# Minibinder variants against an IS200/IS605 family transposase

The binder covered a surface of an IS200/IS605 family transposase from Bacteroidota formed by helical segments and a short stretch of strand. Aromatic and aliphatic side chains lay there among arginines and polar groups.

Target sequence: MKRNYIALHVHLIWTTKNKTPFLEAKYRYPLLEHIRETALLKGIKIRIVNGVEDHLHCLVSLHPTQSIADVMKSIKGESSRWINQQRWFGKDFEWQDGYGAISVSPQHFARTTQYIFNQEVHHASQNLEDELKIFEQFADEIE

Starting minibinder, 77 residues: KTEAERRSARRFRIAQLIYDLGDEESMDLVIEAFAEQYPELSDETLDELYDDLREAYDAGEDAEEIAERLLDIIEAA

Predicted complex (target, then binder):
Amino acid sequence: MKRNYIALHVHLIWTTKNKTPFLEAKYRYPLLEHIRETALLKGIKIRIVNGVEDHLHCLVSLHPTQSIADVMKSIKGESSRWINQQRWFGKDFEWQDGYGAISVSPQHFARTTQYIFNQEVHHASQNLEDELKIFEQFADEIE
Amino acid sequence: KTEAERRSARRFRIAQLIYDLGDEESMDLVIEAFAEQYPELSDETLDELYDDLREAYDAGEDAEEIAERLLDIIEAA
């Protein structure tokens, strides 16, 4: 068979350095558009990207030649460089080292998309700590 | 920040949702997401969004076109 059928979806989460809430809406929305546009140019298939002031969520569909590490390095590297070019904050912007990544089954795909779409609503009551519990509960900590 | 920039950001987010949940099995989840994001919308408006979305999915419309039209419905409500 010459065709591959790939359904590898990953929910990614990463935070600003020290969880500093730099990403107010007026900065965040242009950033999200930039991330989606530049990822497309690099062949990274972002399904949805959204977030709040101190962290972003991204659902990606992995190509079989891509690694999670390379995807995250590409997204974080390009976006931090672009943010710093904007001079928004009066100091250098950094993402926190590291990221969370969890696989998303086809059965949970739609719910994950909905969850990412509604990030601002979800964070009106409960925050990053609750979200990280999901990653901590099911994930191995890997250096 | 201008109203045009705010509207453009909303359209971008809606288009991502439609792009990702572009099948009929997911339509209830799309409407549920709108109800959470826009709690001021009436049940009548949510029904209008559902009907428009179903028609658009049946027609195979592009996510950007769908997002623009749904945003028009939301803003008119």

Binder helix 1 ran past target Y29, R36 and the strand around I48, while helix 2 lay along target A110 to N118. Both met target F117. Every structure and binding outcome here was computed, and none came from experiment. Each mutant was compared with its parent, the best design up to that point.

## F34I

Binder F34, in helix 2, rested against target F117. Replacing it with isoleucine was predicted to impair binding, and the starting design stayed the parent. The mutant could not be placed reliably on the target, leaving no contacts to explain the result.

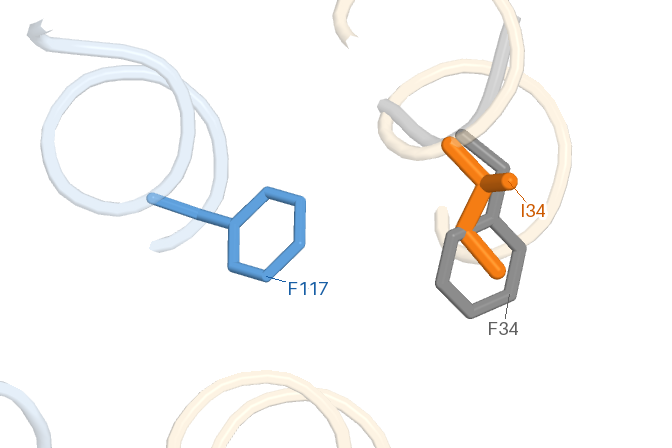
Binder F34I beside target F117, with the old side chain gray, the new one orange and target residues blue. These views use one predicted model apiece and draw its polar contacts as dashes; the text goes by what most predictions agree on, which may be fewer bonds.

## K1M

The binder's N-terminal K1 lay against target K26. With methionine there, the mutant was predicted to bind much more tightly and became the parent.

M1 touched both target A25 and K26, and elsewhere binder L21 gained contact with target F109. Methionine probably kept a long nonpolar surface while removing a positive side chain from beside a target lysine.

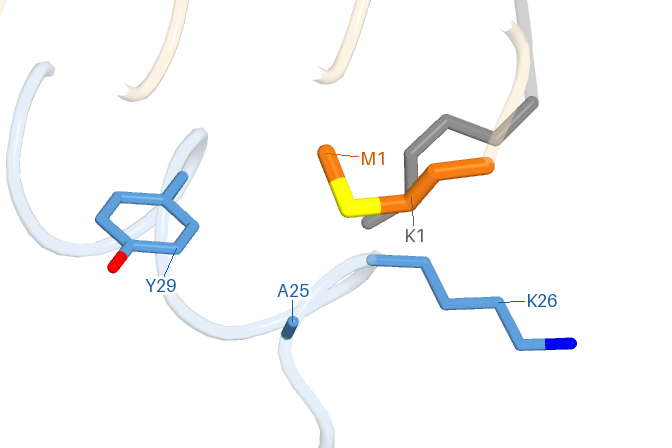
Binder K1M with target A25, K26 and Y29.

## Q16W

Binder Q16, in helix 1, contacted target R36 and I48 and hydrogen-bonded to R36 and the V49 backbone. Tryptophan was predicted to impair binding severely, so Q16 stayed.

No dependable bound arrangement emerged. The bulky indole probably could neither fit against the strand nor reproduce the amide's hydrogen bonds.

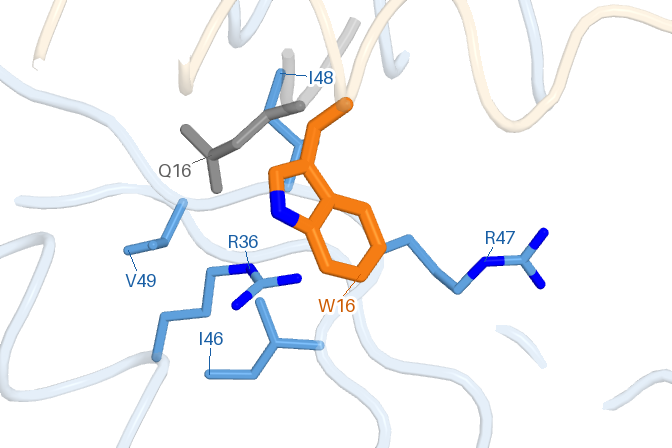
Binder Q16W with target R36 and I46 through V49.

## F12I/L17I

In helix 1, binder F12 lay across target L32, E33 and R36, and binder L17 met target F117. The double isoleucine mutant was predicted to bind far more weakly and was dropped.

Its position on the target was uncertain. Isoleucine branches close to the backbone and may have fitted these sites poorly, but the two effects could not be separated.

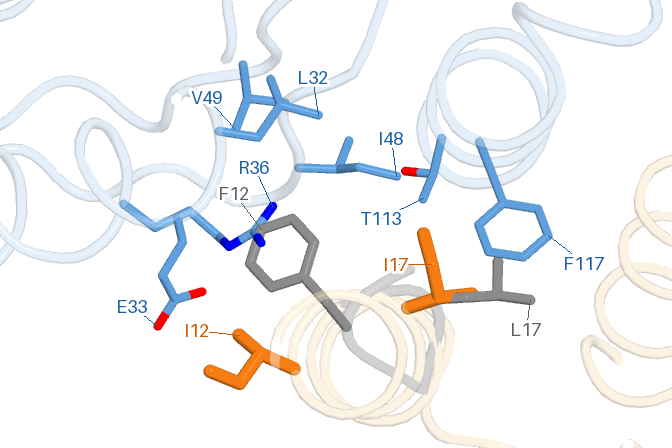
Binder F12I/L17I with nearby target residues, including L32, E33, R36 and F117.

## R13N

Binder R13, in helix 1, touched target Y29 and F117 and formed a salt bridge with target E120. Asparagine was predicted to improve binding, and R13N joined K1M in the parent.

N13 kept both aromatic contacts and added a hydrogen bond to target Y29. A compact amide, with less flexibility to lose on binding, may have outweighed the lost salt bridge.

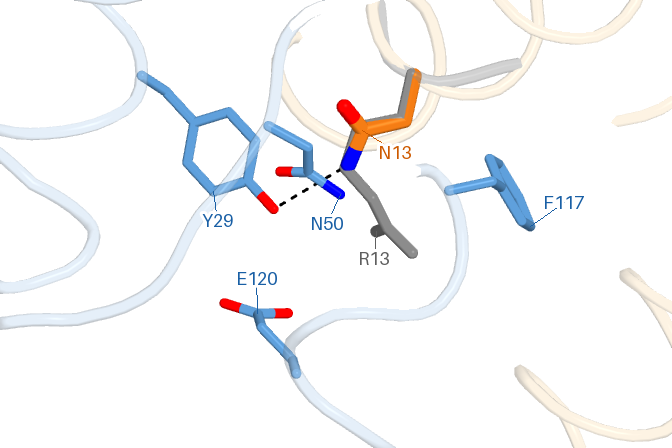
Binder R13N with target Y29, N50, F117 and E120.

## N13W/I14V

Tryptophan replaced binder N13, the hydrogen-bond partner of target Y29, and valine replaced binder I14. Both old residues touched target F117. This mutant was predicted to bind much more weakly, and the parent was retained.

The complex could not be modelled with confidence. Crowding by tryptophan was a plausible cause, although the shorter valine could also have contributed.

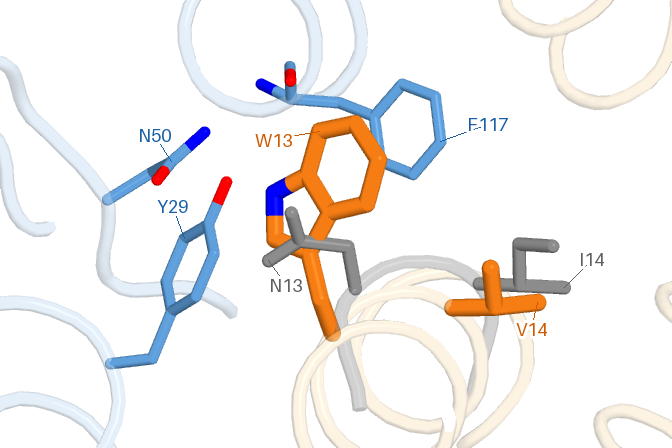
Binder N13W/I14V with target Y29, N50 and F117.

## E32P

From helix 2, binder E32 made a salt bridge with target R111 and a hydrogen bond to target Q114. Proline was predicted to impair binding and was not kept.

P32 only grazed target Q114, which binder A33 now contacted, and binder D20 lost its hydrogen bond and packing with target T113. Losing the glutamate's polar interactions probably mattered, and proline may also have strained the helix.

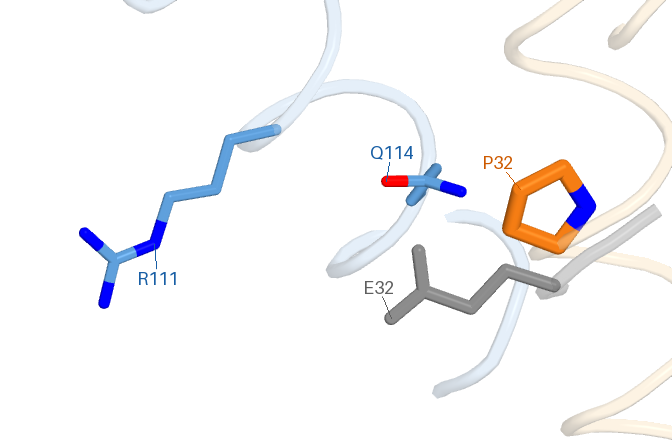
Binder E32P with target R111 and Q114.

## L21G/E36A

Binder L21, in the loop after helix 1, touched target A110 and T113. Binder E36, in helix 2, met target N118 and V121, hydrogen-bonding to the former. With glycine and alanine in their respective places, the mutant was predicted to bind more weakly and was set aside.

G21 made no consistent contact, and A36 only brushed its old partners. Binder A33 gained target Q114, but binder N13 lost its packing against target Y29, and binder D20 disengaged from target T113. This suggested a wider loosening, attributable to neither mutation alone.

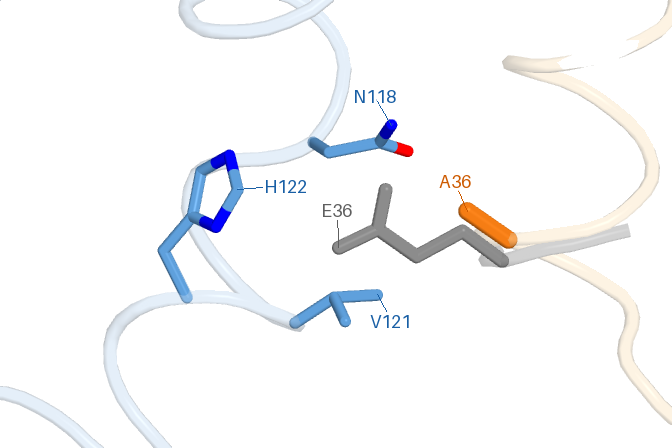
Binder E36A with target N118, V121 and H122.

## Y19E/D20A

Late in helix 1, binder Y19 skimmed target R36 and K45 through R47. Binder D20 contacted target R47, F109 and T113, with a salt bridge to R47 and a hydrogen bond to T113. Together, Y19E and D20A were predicted to improve binding, and both entered the parent.

E19 had only marginal contact with target R36, while A20 rested against target R47. These sparser contacts did not explain the gain. Alanine's helix preference or a lower cost of shedding water might have helped, as might glutamate's charge near the arginines, but neither mutation was tested alone.

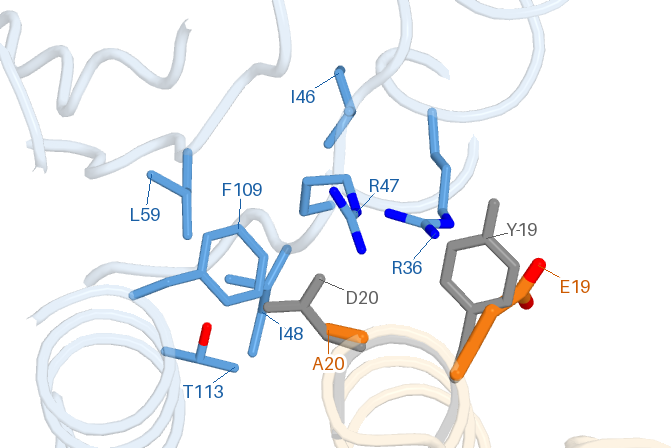
Binder Y19E/D20A with nearby target residues, including R36, R47, F109 and T113.

## Q16S

Binder Q16 still linked target R36 and the V49 backbone through hydrogen bonds. The serine mutant was predicted to bind far more weakly, leaving the parent unchanged.

S16 retained only the contact with target I48. Serine was probably too short to reach the polar partners. Taken with Q16W, this pointed to a need for glutamine's particular length and amide group.

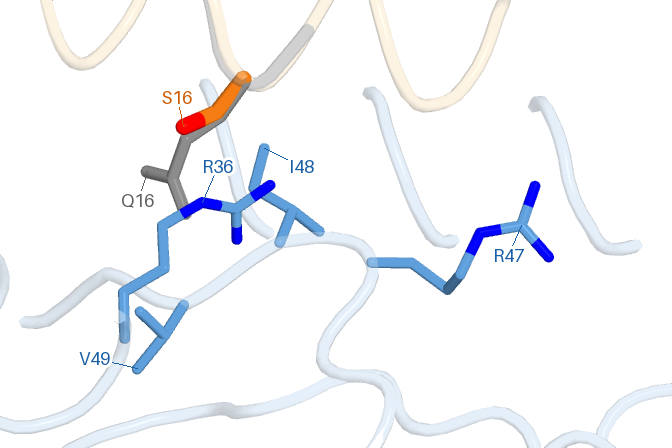
Binder Q16S with target R36, R47, I48 and V49.

## F34V

Binder F34, which contacted target F117, was this time changed to valine. Predicted binding was about the same, and the parent kept F34.

V34 scarcely reached target F117. Binder A33 gained contact with target Q114 and a backbone hydrogen bond to target N118, and binder Q37 bonded to the target F117 backbone, while binder L29 lost target A110. The additions may have offset the missing ring. Why isoleucine had fared worse, in an earlier parent, remained unclear.

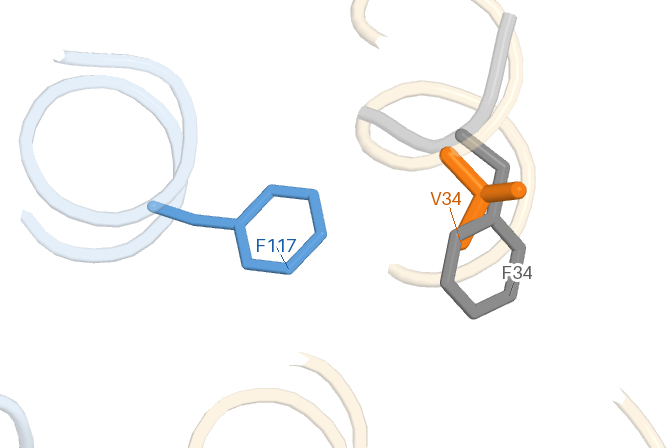
Binder F34V beside target F117.

## E32D/A33N

Binder E32 engaged target R111 and Q114, and its neighbor A33 sat against target F117. Substituting aspartate and asparagine was predicted to impair binding greatly, and neither was carried forward.

D32 had no stable target contact. N33 touched target Q114 and F117 and hydrogen-bonded to N118, but binder I14 and F34 lost target F117, and the binder L29 backbone lost its bond to target Q114. Aspartate may have been too short, and asparagine may have wedged the surfaces apart.

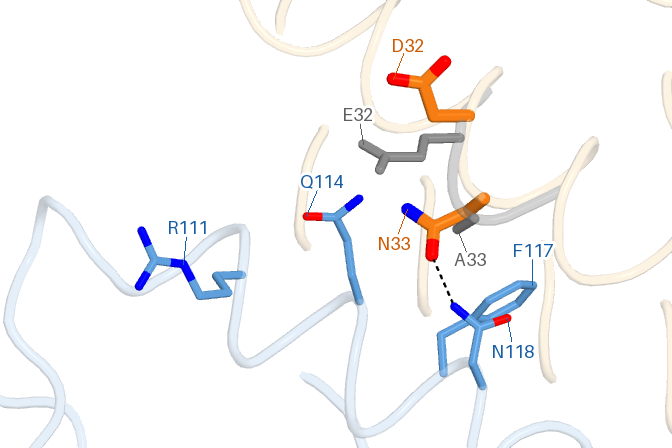
Binder E32D/A33N with target R111, Q114, F117 and N118.

## L21P/E32Q

Proline replaced binder L21, which covered target F109, A110 and T113, and glutamine replaced binder E32, the partner of target R111 and Q114. The mutant was predicted to bind much more weakly and was discarded.

P21 made only glancing contact with target F109, as did Q32 with target Q114, although binder A33 gained contact with Q114. The loss of nonpolar coverage, of the salt bridge, or of both was the likely cause.

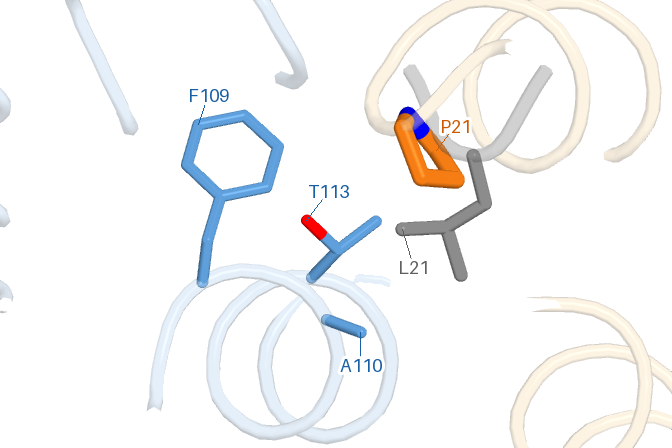
Binder L21P with target F109, A110 and T113.

## E36G

Binder E36 hydrogen-bonded to target N118 and lay against it and V121. With glycine there, the mutant was predicted to bind about as tightly as the parent, which was retained.

G36 hardly met either residue, suggesting that the glutamate's contacts contributed little. By inference, L21G was the likelier source of the L21G/E36A decline, though the parent and the substitution differed.

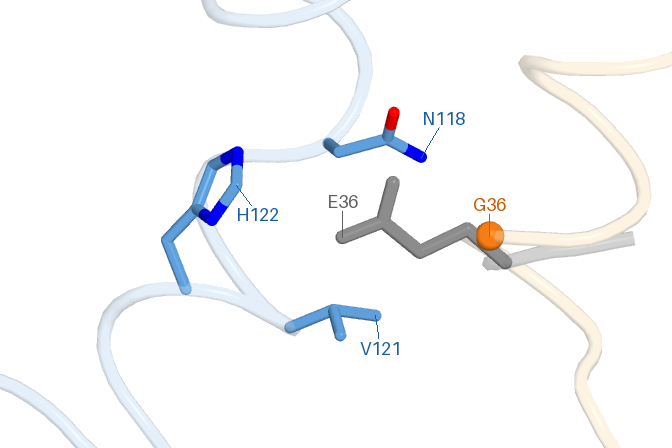
Binder E36G with target N118, V121 and H122.

## A9I/E36R

Binder A9, in helix 1, sat against target Y29, and binder E36 met target N118 and V121. Introducing isoleucine and arginine was predicted to impair binding sharply, so the parent stood.

The binder shifted on the target. I9 touched target Y29, L32 and R36, while the new arginine only skimmed target N118 and V121. Binder E5, R6 and S8 gained contacts, but binder M1 lost target A25, and binder F12 lost target L32 and E33. Since position 36 had tolerated glycine, bulk at position 9 was a plausible cause, though an effect of arginine could not be excluded.

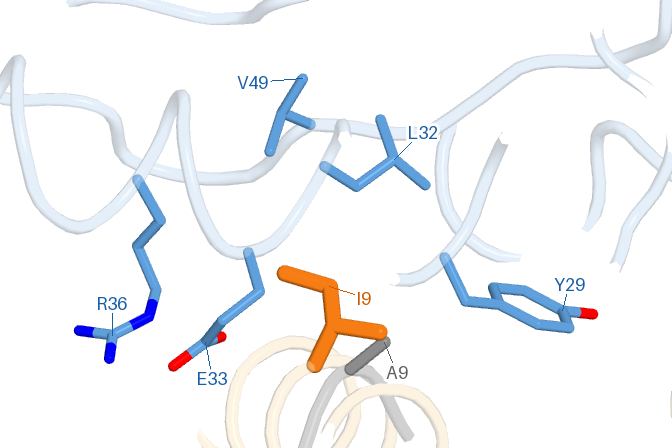
Binder A9I with target Y29, L32, E33 and R36, the old binder overlaid on the new pose.

## S26T

Binder S26, in helix 2, lay just within reach of target A110. Threonine was predicted to leave binding essentially unchanged and was not adopted. T26 made the same faint contact, so its extra methyl group apparently added little at this edge of the interface.

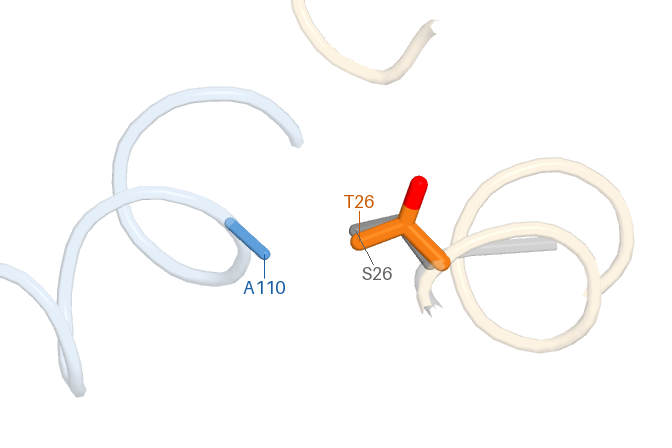
Binder S26T beside target A110.

## F12Y/A20E

Binder F12 spanned target L32, E33 and R36, and binder A20 touched target R47. With tyrosine and glutamate at these positions, the mutant was predicted to bind far more weakly and was not kept.

Y12 hydrogen-bonded to target R36 but lost target L32. E20 formed a salt bridge with target R47 and reached F109 and T113. Binder M1, N13 and A33 gained interactions, but among the losses were the bond from binder N13 to target Y29 and the contact of binder L21 with target F109. Burying either new polar group may have cost more than its interactions returned.

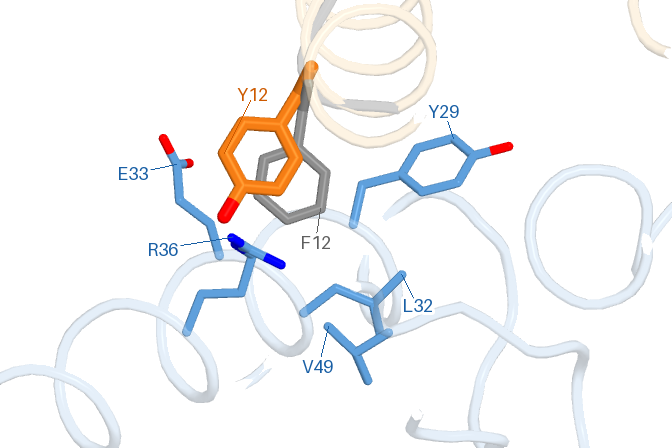
Binder F12Y with target Y29, L32, E33, R36 and V49.

## K1M/R13N/Y19E/D20A

The best design overall carried these four mutations. It was predicted to bind much more tightly than the starting design, through a confidently modelled interface.

Final sequence: MTEAERRSARRFNIAQLIEALGDEESMDLVIEAFAEQYPELSDETLDELYDDLREAYDAGEDAEEIAERLLDIIEAA

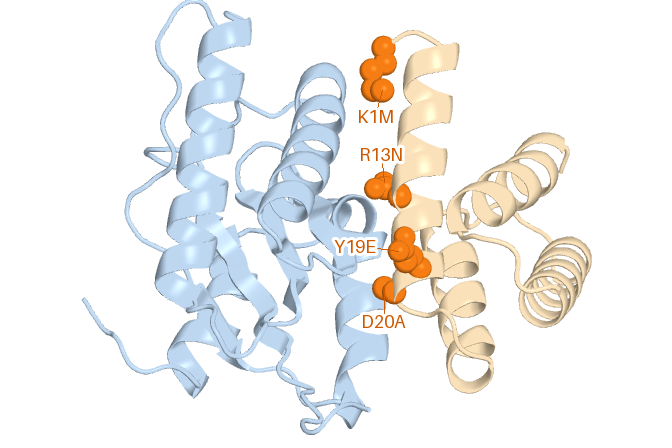
The final complex, with the target pale blue, the binder pale orange and side chains that differ from the start as orange spheres.

## What the predictions favored

On binder helix 1, the clearest preference was for glutamine at 16, reaching target R36 and the V49 backbone. The predictions also favored asparagine over arginine at 13, beside target Y29, and methionine over lysine at 1, beside target K26. Binder E19 and A20 were favored as a pair.

Binder N13, I14, L17, A33, F34 and Q37 surrounded target F117. Evidence from double mutants, and so less certain, supported nonpolar F12, I14, L17 and L21 and small side chains at 9, 20 and 33. On helix 2, glutamate at 32 appeared to supply the reach and charge for target R111 and Q114. Binder positions 26 and 36 each tolerated a substitution, and 34 gave mixed results.

The predictions argued against bulk at closely fitted positions, proline at the interface, and shortening side chains 16 or 32. Extra salt bridges and hydrogen bonds did not ensure tighter predicted binding, particularly when existing contacts were lost alongside them.